Mutating a minibinder against a Zymoseptoria tritici BTB domain-containing protein

Target sequence: MLGPNFLEGQEQDDHDSKQVMLPDDKPVAMEMMCNIIQHRNGNLPPRPTAMEIYDLAIAADKYDCVMATSLAARAWMQLDSVSNAHDLGLFMLAAYIYAFPEIFFQVTARLVLSYNGSYQTLDNIPGFMEHFGWEVMLCLEEKRSLHAPMVVTGQLNR

Starting binder sequence: MTKEELKEIRKLDKEDFNFLFDKMANSKNSKELKKLAKEAKEEYEDIEDEFDELDDDDDDDEIEDVLKKAQVLLGKLFMPLLKDNN

Modelled complex:
Amino acid sequence: MLGPNFLEGQEQDDHDSKQVMLPDDKPVAMEMMCNIIQHRNGNLPPRPTAMEIYDLAIAADKYDCVMATSLAARAWMQLDSVSNAHDLGLFMLAAYIYAFPEIFFQVTARLVLSYNGSYQTLDNIPGFMEHFGWEVMLCLEEKRSLHAPMVVTGQLNR
Amino acid sequence: MTKEELKEIRKLDKEDFNFLFDKMANSKNSKELKKLAKEAKEEYEDIEDEFDELDDDDDDDEIEDVLKKAQVLLGKLFMPLLKDNN
Repeated sequence: MLGPNFLEGQEQDDHDSKQVMLPDDKPVAMEMMCNIIQHRNGNLPPRPTAMEIYDLAIAADKYDCVMATSLAARAWMQLDSVSNAHDLGLFMLAAYIYAFPEIFFQVTARLVLSYNGSYQTLDNIPGFMEHFGWEVMLCLEEKRSLHAPMVVTGQLNR
Repeated sequence: MTKEELKEIRKLDKEDFNFLFDKMANSKNSKELKKLAKEAKEEYEDIEDEFDELDDDDDDDEIEDVLKKAQVLLGKLFMPLLKDNN
């Protein structure tokens, strides 16, 4: 629980960081996080975007609420709903933060088999390189080389 | 998903396991990664035994369930490998 100071109008508060929303916080993610913790199911979006789930993961990690929001995040992270490399990268980071190993593997496998472009586009995701470093790009490239015949067919979705 | 597609995913997952195992078992920097790799190899052998007990008449859901076990294990290896490389 972030405490009673999580307030409406959070983007206007510029106060002590201890019990208020900070300037870098994403209002939608903070609202989602607080509604989950307080069991306010009616205020939760039914199908948040990959960016919203990612922003939730960042906020949950920052405020030590990963465990408290884990069931909601797991339920929302449906790989059938994402298809482009940017959204897969957002799910990769969110799954890493939440420690969801099956989702993490499936996302990286889909990046390897289904995406033929440069993995450098993933460093446009805030925080991606801070969590994974350059070595993740090398690891993804090595796996893609291992699976090169399947990438050509394009028929297999892991 | 067709049974042929599931068998190909099994083959790809096994290749991924061997890739991750080699990186972790031969890590010069981490006793923890080597221990994790050894434990995961025993678990993957059990998963392969489960696959070998399935026959061509088993439905796709049973094959998919065993694939999920393998994929959970692969994620449990991949995540700490990336953490140690930071």

All structures and outcomes here are a structural model's predictions, and none has been measured.

1. Problem: Ile9, in the binder's first helix, rests against the target's Leu156. What does Ile9→Phe do? Solution: Predicted binding is much weaker, and the model cannot place the binder with confidence. The rigid ring may be too bulky for this spot.

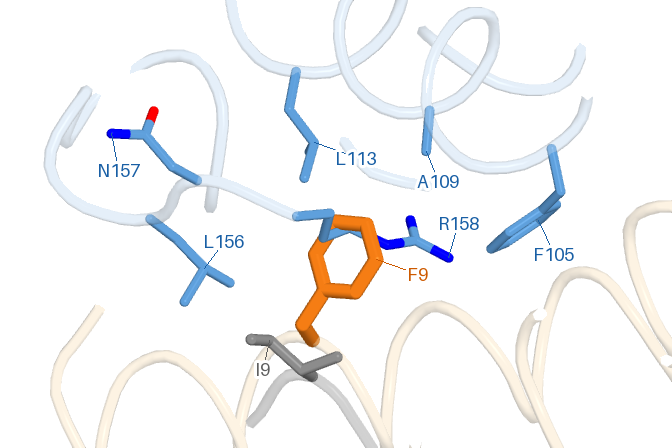
Ile9→Phe, overlaid on the earlier pose near the target's Leu156 and Arg158, with the old side chain gray, the new one orange and target residues blue. Here and below, any dashes link polar atoms that lie close in one sampled model; the description keeps to bonds found in a majority of the models.

2. Problem: The binder's Asp13 touches the target's Phe105 and forms a salt bridge with its Arg158. How does Asp13→Leu fare? Solution: Predicted affinity decreases sharply, and no reliable pose emerges. Leucine could suit an aromatic neighbour, but it cannot pair with arginine, which is probably part of the cost.

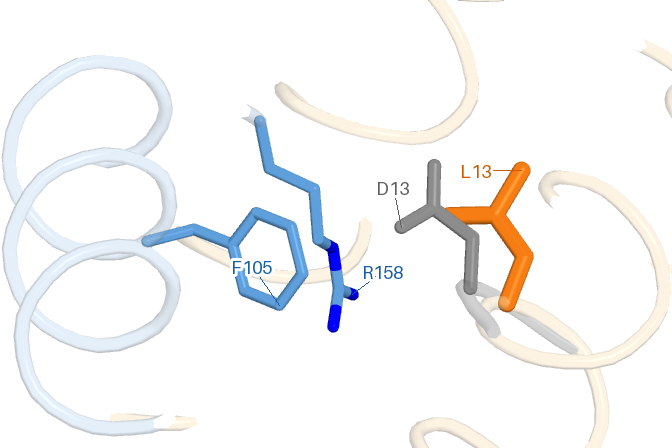
Asp13→Leu, overlaid on the earlier pose beside the target's Phe105 and Arg158.

3. Problem: Gln71, in the binder's third helix, lies against the target's Phe105 and hydrogen-bonds to its Gln106. What follows from Gln71→Leu? Solution: The modelled interaction gets much weaker, leaving the binder's position uncertain. Leucine's side chain cannot hydrogen-bond, so this site seems to need a polar tip.

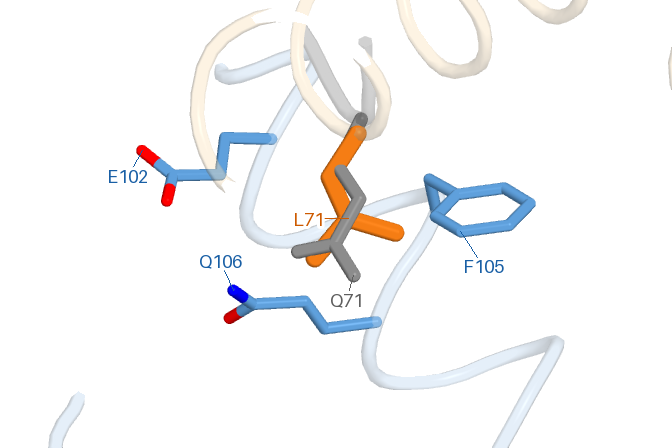
Gln71→Leu, overlaid on the earlier pose by the target's Glu102, Phe105 and Gln106.

4. Problem: The binder's Gly75 only grazes the target's Pro101 and Phe105. What is the effect of Gly75→Ser? Solution: Predicted affinity is far lower, with no dependable binding arrangement. Glycine may let the helix approach so closely that even a small side chain gets in the way.

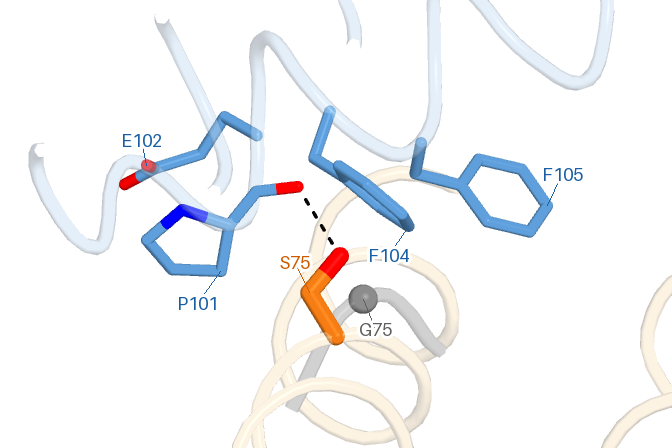
Gly75→Ser with the target's Pro101, Phe104 and Phe105.

5. Problem: The binder still has Asp13, next to the target's Phe105 and paired with its Arg158. What happens with Asp13→Glu? Solution: Predicted binding is far weaker, and the model settles on no clear complex. Glutamate keeps the charge but is longer. Taken with the leucine result, this suggests that the site needs both aspartate's charge and its short reach.

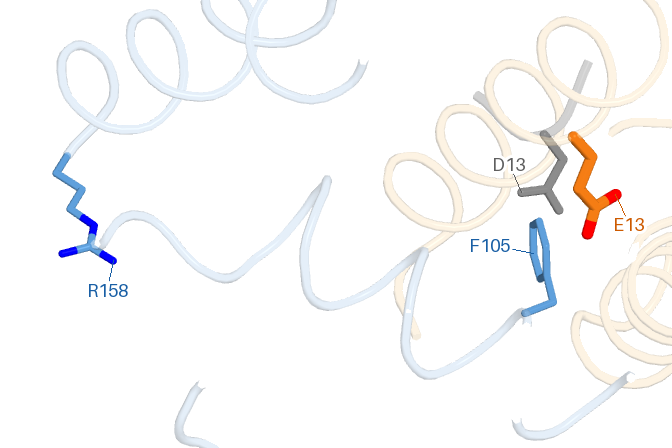
Asp13→Glu beside the target's Phe105 and Arg158.

6. Problem: Phe78, in the binder's third helix, sits against the target's Phe104, Thr108 and Cys139. How does Phe78→Met compare? Solution: Predicted affinity drops steeply, and the pose becomes unreliable. Methionine is also hydrophobic, but a slim, flexible chain probably fills this space less well than a flat ring.

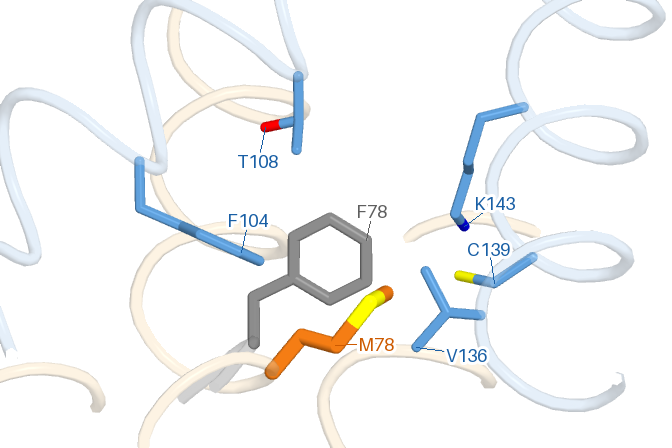
Phe78→Met among the target's Phe104, Thr108 and Cys139.

7. Problem: The binder's Phe19 lies along the target's Cys139, Glu142 and Lys143. What comes of Phe19→His? Solution: The modelled interaction gets far weaker, with no trustworthy placement of the binder. Phenylalanine likely covers the carbon stretches of those charged side chains better than histidine's smaller, more polar ring.

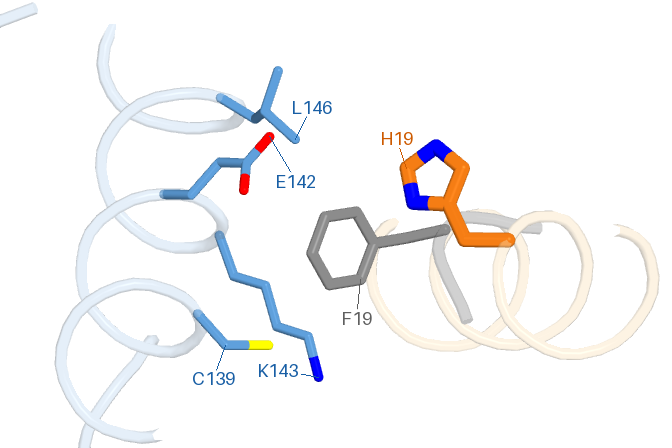
Phe19→His near the target's Cys139, Glu142 and Lys143.

8. Problem: The starting binder remains the best design so far, with its Gln71 touching the target's Phe105 and hydrogen-bonding to Gln106. What does Gln71→Glu do? Solution: Predicted affinity increases, and the mutation is kept. Glu71 stays against Phe105 and forms a salt bridge with the target's Arg158. That pairing appears to outweigh the nearby negative charge of the target's Glu102 and some lost contacts, including the one between binder Phe19 and target Cys139.

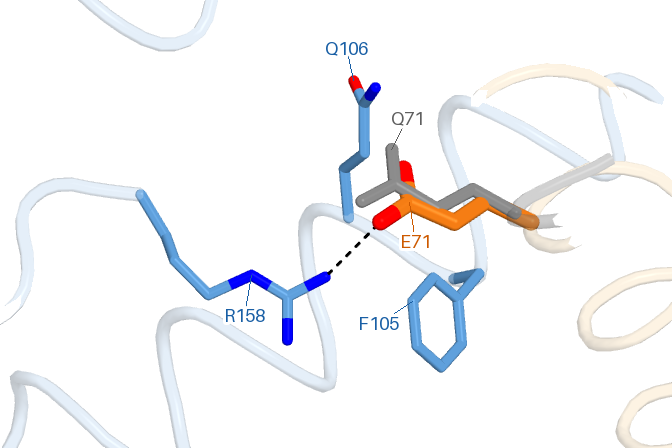
Gln71→Glu with the target's Phe105, Gln106 and Arg158.

9. Problem: In the design carrying Glu71, the binder's Leu82 contacts the target's Phe104, Phe132, Val136 and Cys139. How does Leu82→Val fare? Solution: Predicted binding is stronger, making this the best design so far. Val82 keeps Phe132 and Val136, gives up Phe104 and Cys139, and meets the target's Tyr96. Elsewhere, binder residues Glu15, Leu20 and Glu71 gain packing against target residues His147, Lys143 and Gln106, respectively. The shorter side chain may let both helices settle more snugly.

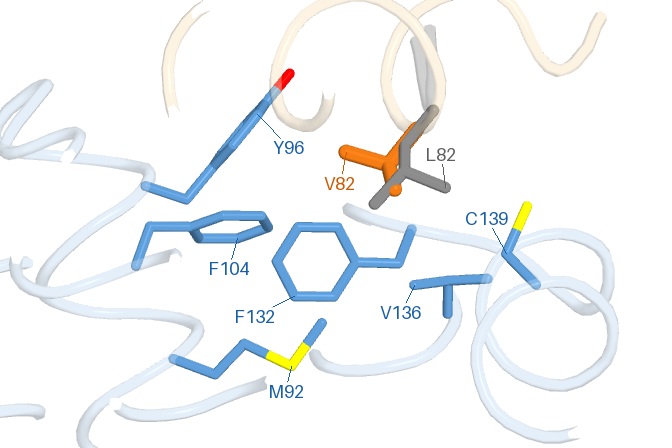
Leu82→Val among the target's Tyr96, Phe104, Phe132 and Val136.

10. Problem: With Val82 in place, the binder's Glu71 touches the target's Glu102, Phe105 and Gln106, hydrogen-bonds to Gln106 and pairs with Arg158. What is the effect of Glu71→Gln? Solution: Predicted affinity is lower, so Glu71 stays. Glutamine keeps the Phe105 contact and the hydrogen bond but loses the salt bridge. A new bridge between binder Lys68 and target Glu102 does not make up the difference. As the two side chains have nearly the same shape, charge is the likely advantage.

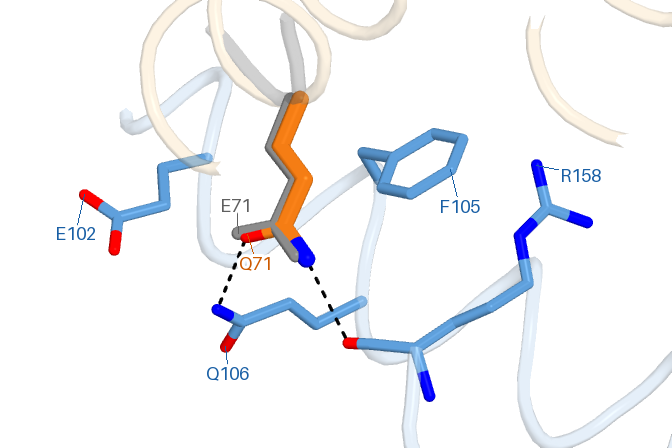
Glu71→Gln by the target's Glu102, Phe105, Gln106 and Arg158.

11. Problem: Leu81, near the end of the binder's third helix, has no consistent contact with the target. What follows from Leu81→Tyr? Solution: Predicted binding is much weaker. Tyr81 reaches the target's Cys139, while the binder's Leu20 loses touch with the target's Lys143. These contacts hardly explain so large a decline, though the ring might disturb the binder's own packing.

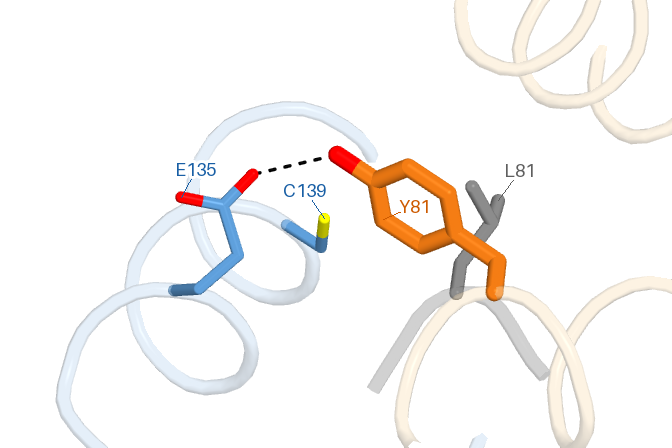
Leu81→Tyr near the target's Glu135 and Cys139.

12. Problem: In the best design so far, the binder's Leu12 rests on the target's His147, Met150 and Leu156. What happens with Leu12→Phe? Solution: The modelled interaction gets stronger, and Phe12 is carried forward with Glu71 and Val82. The ring keeps leucine's partners and also reaches the target's Phe105, Ala109, Leu113 and Arg158. It probably fills a largely hydrophobic pocket more completely. Binder Phe19 also gains target Leu146, although binder Val82 loses target Tyr96.

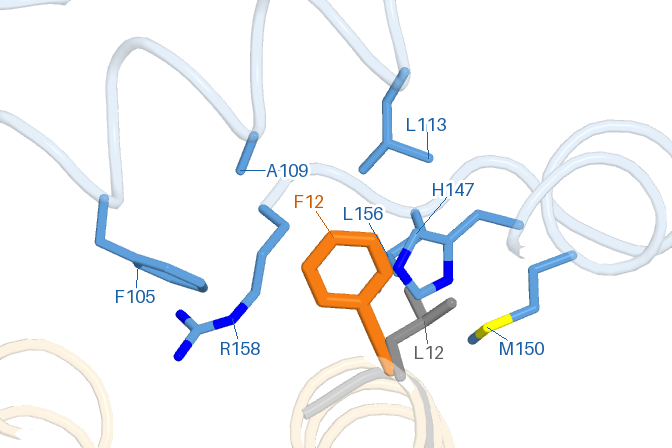
Leu12→Phe among the target's Phe105, Ala109, Leu113, His147, Met150 and Leu156.

13. Problem: The binder's Leu74 leans on the target's Phe105. How does Leu74→Val compare with the best design so far? Solution: Predicted affinity decreases greatly, and Leu74 is retained. Valine still touches Phe105, and some contacts are gained elsewhere. However, the binder's Ile9 leaves the target's Arg158, and its Lys11 and Phe12 leave the target's Met150. Leucine's extra length may help support the first helix in its position.

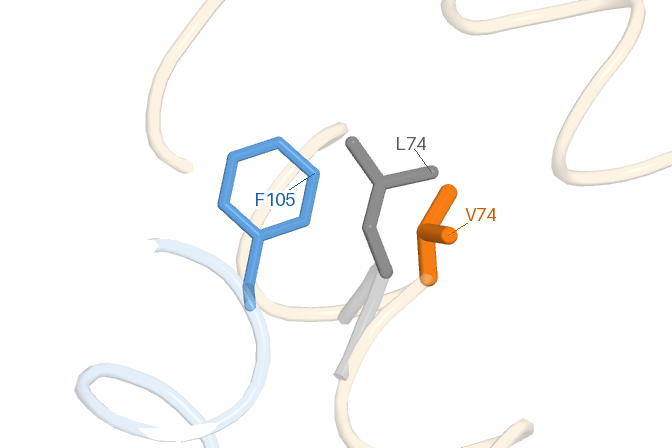
Leu74→Val beside the target's Phe105.

14. Problem: The binder's Asp16 lies against the target's Lys143, forms a salt bridge with it and hydrogen-bonds to the target's His147. What does Asp16→Asn do? Solution: Predicted binding is weaker, so Asp16 remains. Asn16 touches the target's Phe105 and hydrogen-bonds to Lys143, but the salt bridge and the His147 bond are gone. Binder Phe12 also slips away from target Leu156 and Arg158. A neutral amide apparently cannot replace a carboxylate beside this lysine and histidine.

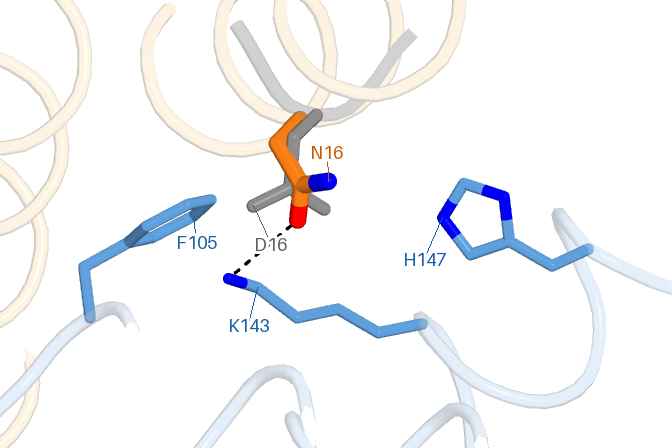
Asp16→Asn with the target's Phe105, Lys143 and His147.

15. Problem: Glu8, in the binder's first helix, just brushes the target's Met150 and Leu156. What comes of Glu8→Lys? Solution: Predicted affinity is essentially unchanged, and the mutation is not kept. Lys8 makes the same glancing contact, so charge probably matters little at this edge of the interface.

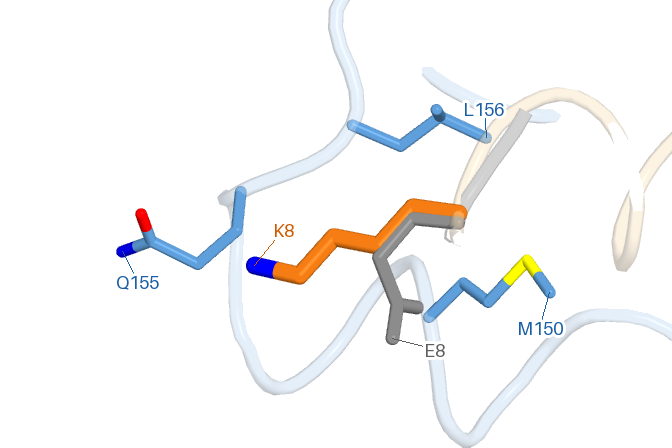
Glu8→Lys near the target's Met150, Gln155 and Leu156.

The best design overall comes from step 12 and carries Leu12→Phe, Gln71→Glu and Leu82→Val. Its predicted binding is far stronger than the starting binder's, and its interface is modelled with confidence.

Final binder sequence: MTKEELKEIRKFDKEDFNFLFDKMANSKNSKELKKLAKEAKEEYEDIEDEFDELDDDDDDDEIEDVLKKAEVLLGKLFMPLVKDNN

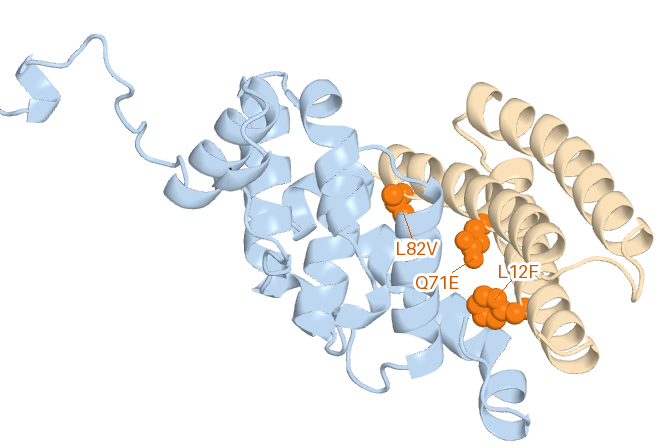
The final complex, with the target pale blue, the binder pale orange and the side chains that differ from the start as orange spheres.

The predictions favor closely fitted hydrophobic side chains on the binder's first and third helices. Phenylalanine suits binder position 12, in the pocket lined by the target's Phe105, Leu113, His147 and Met150. It also suits position 19, along the target's Glu142, Lys143 and Leu146, and position 78, against the target's Phe104, Thr108 and Cys139. Smaller side chains do better elsewhere on the binder: isoleucine at 9, glycine at 75, and valine at 82 facing the target's Phe132 and Val136. Positions 74 and 81 favor leucine.

The predictions also favor acidic residues opposite the target's basic ones. The binder's Asp13 and Glu71 pair with the target's Arg158, and its Asp16 engages the target's Lys143 and His147. The changes to avoid in the binder are neutralizing those acids, lengthening Asp13, replacing Phe19 with histidine or Phe78 with methionine, shortening Leu74, and adding bulk at positions 9, 75 or 81.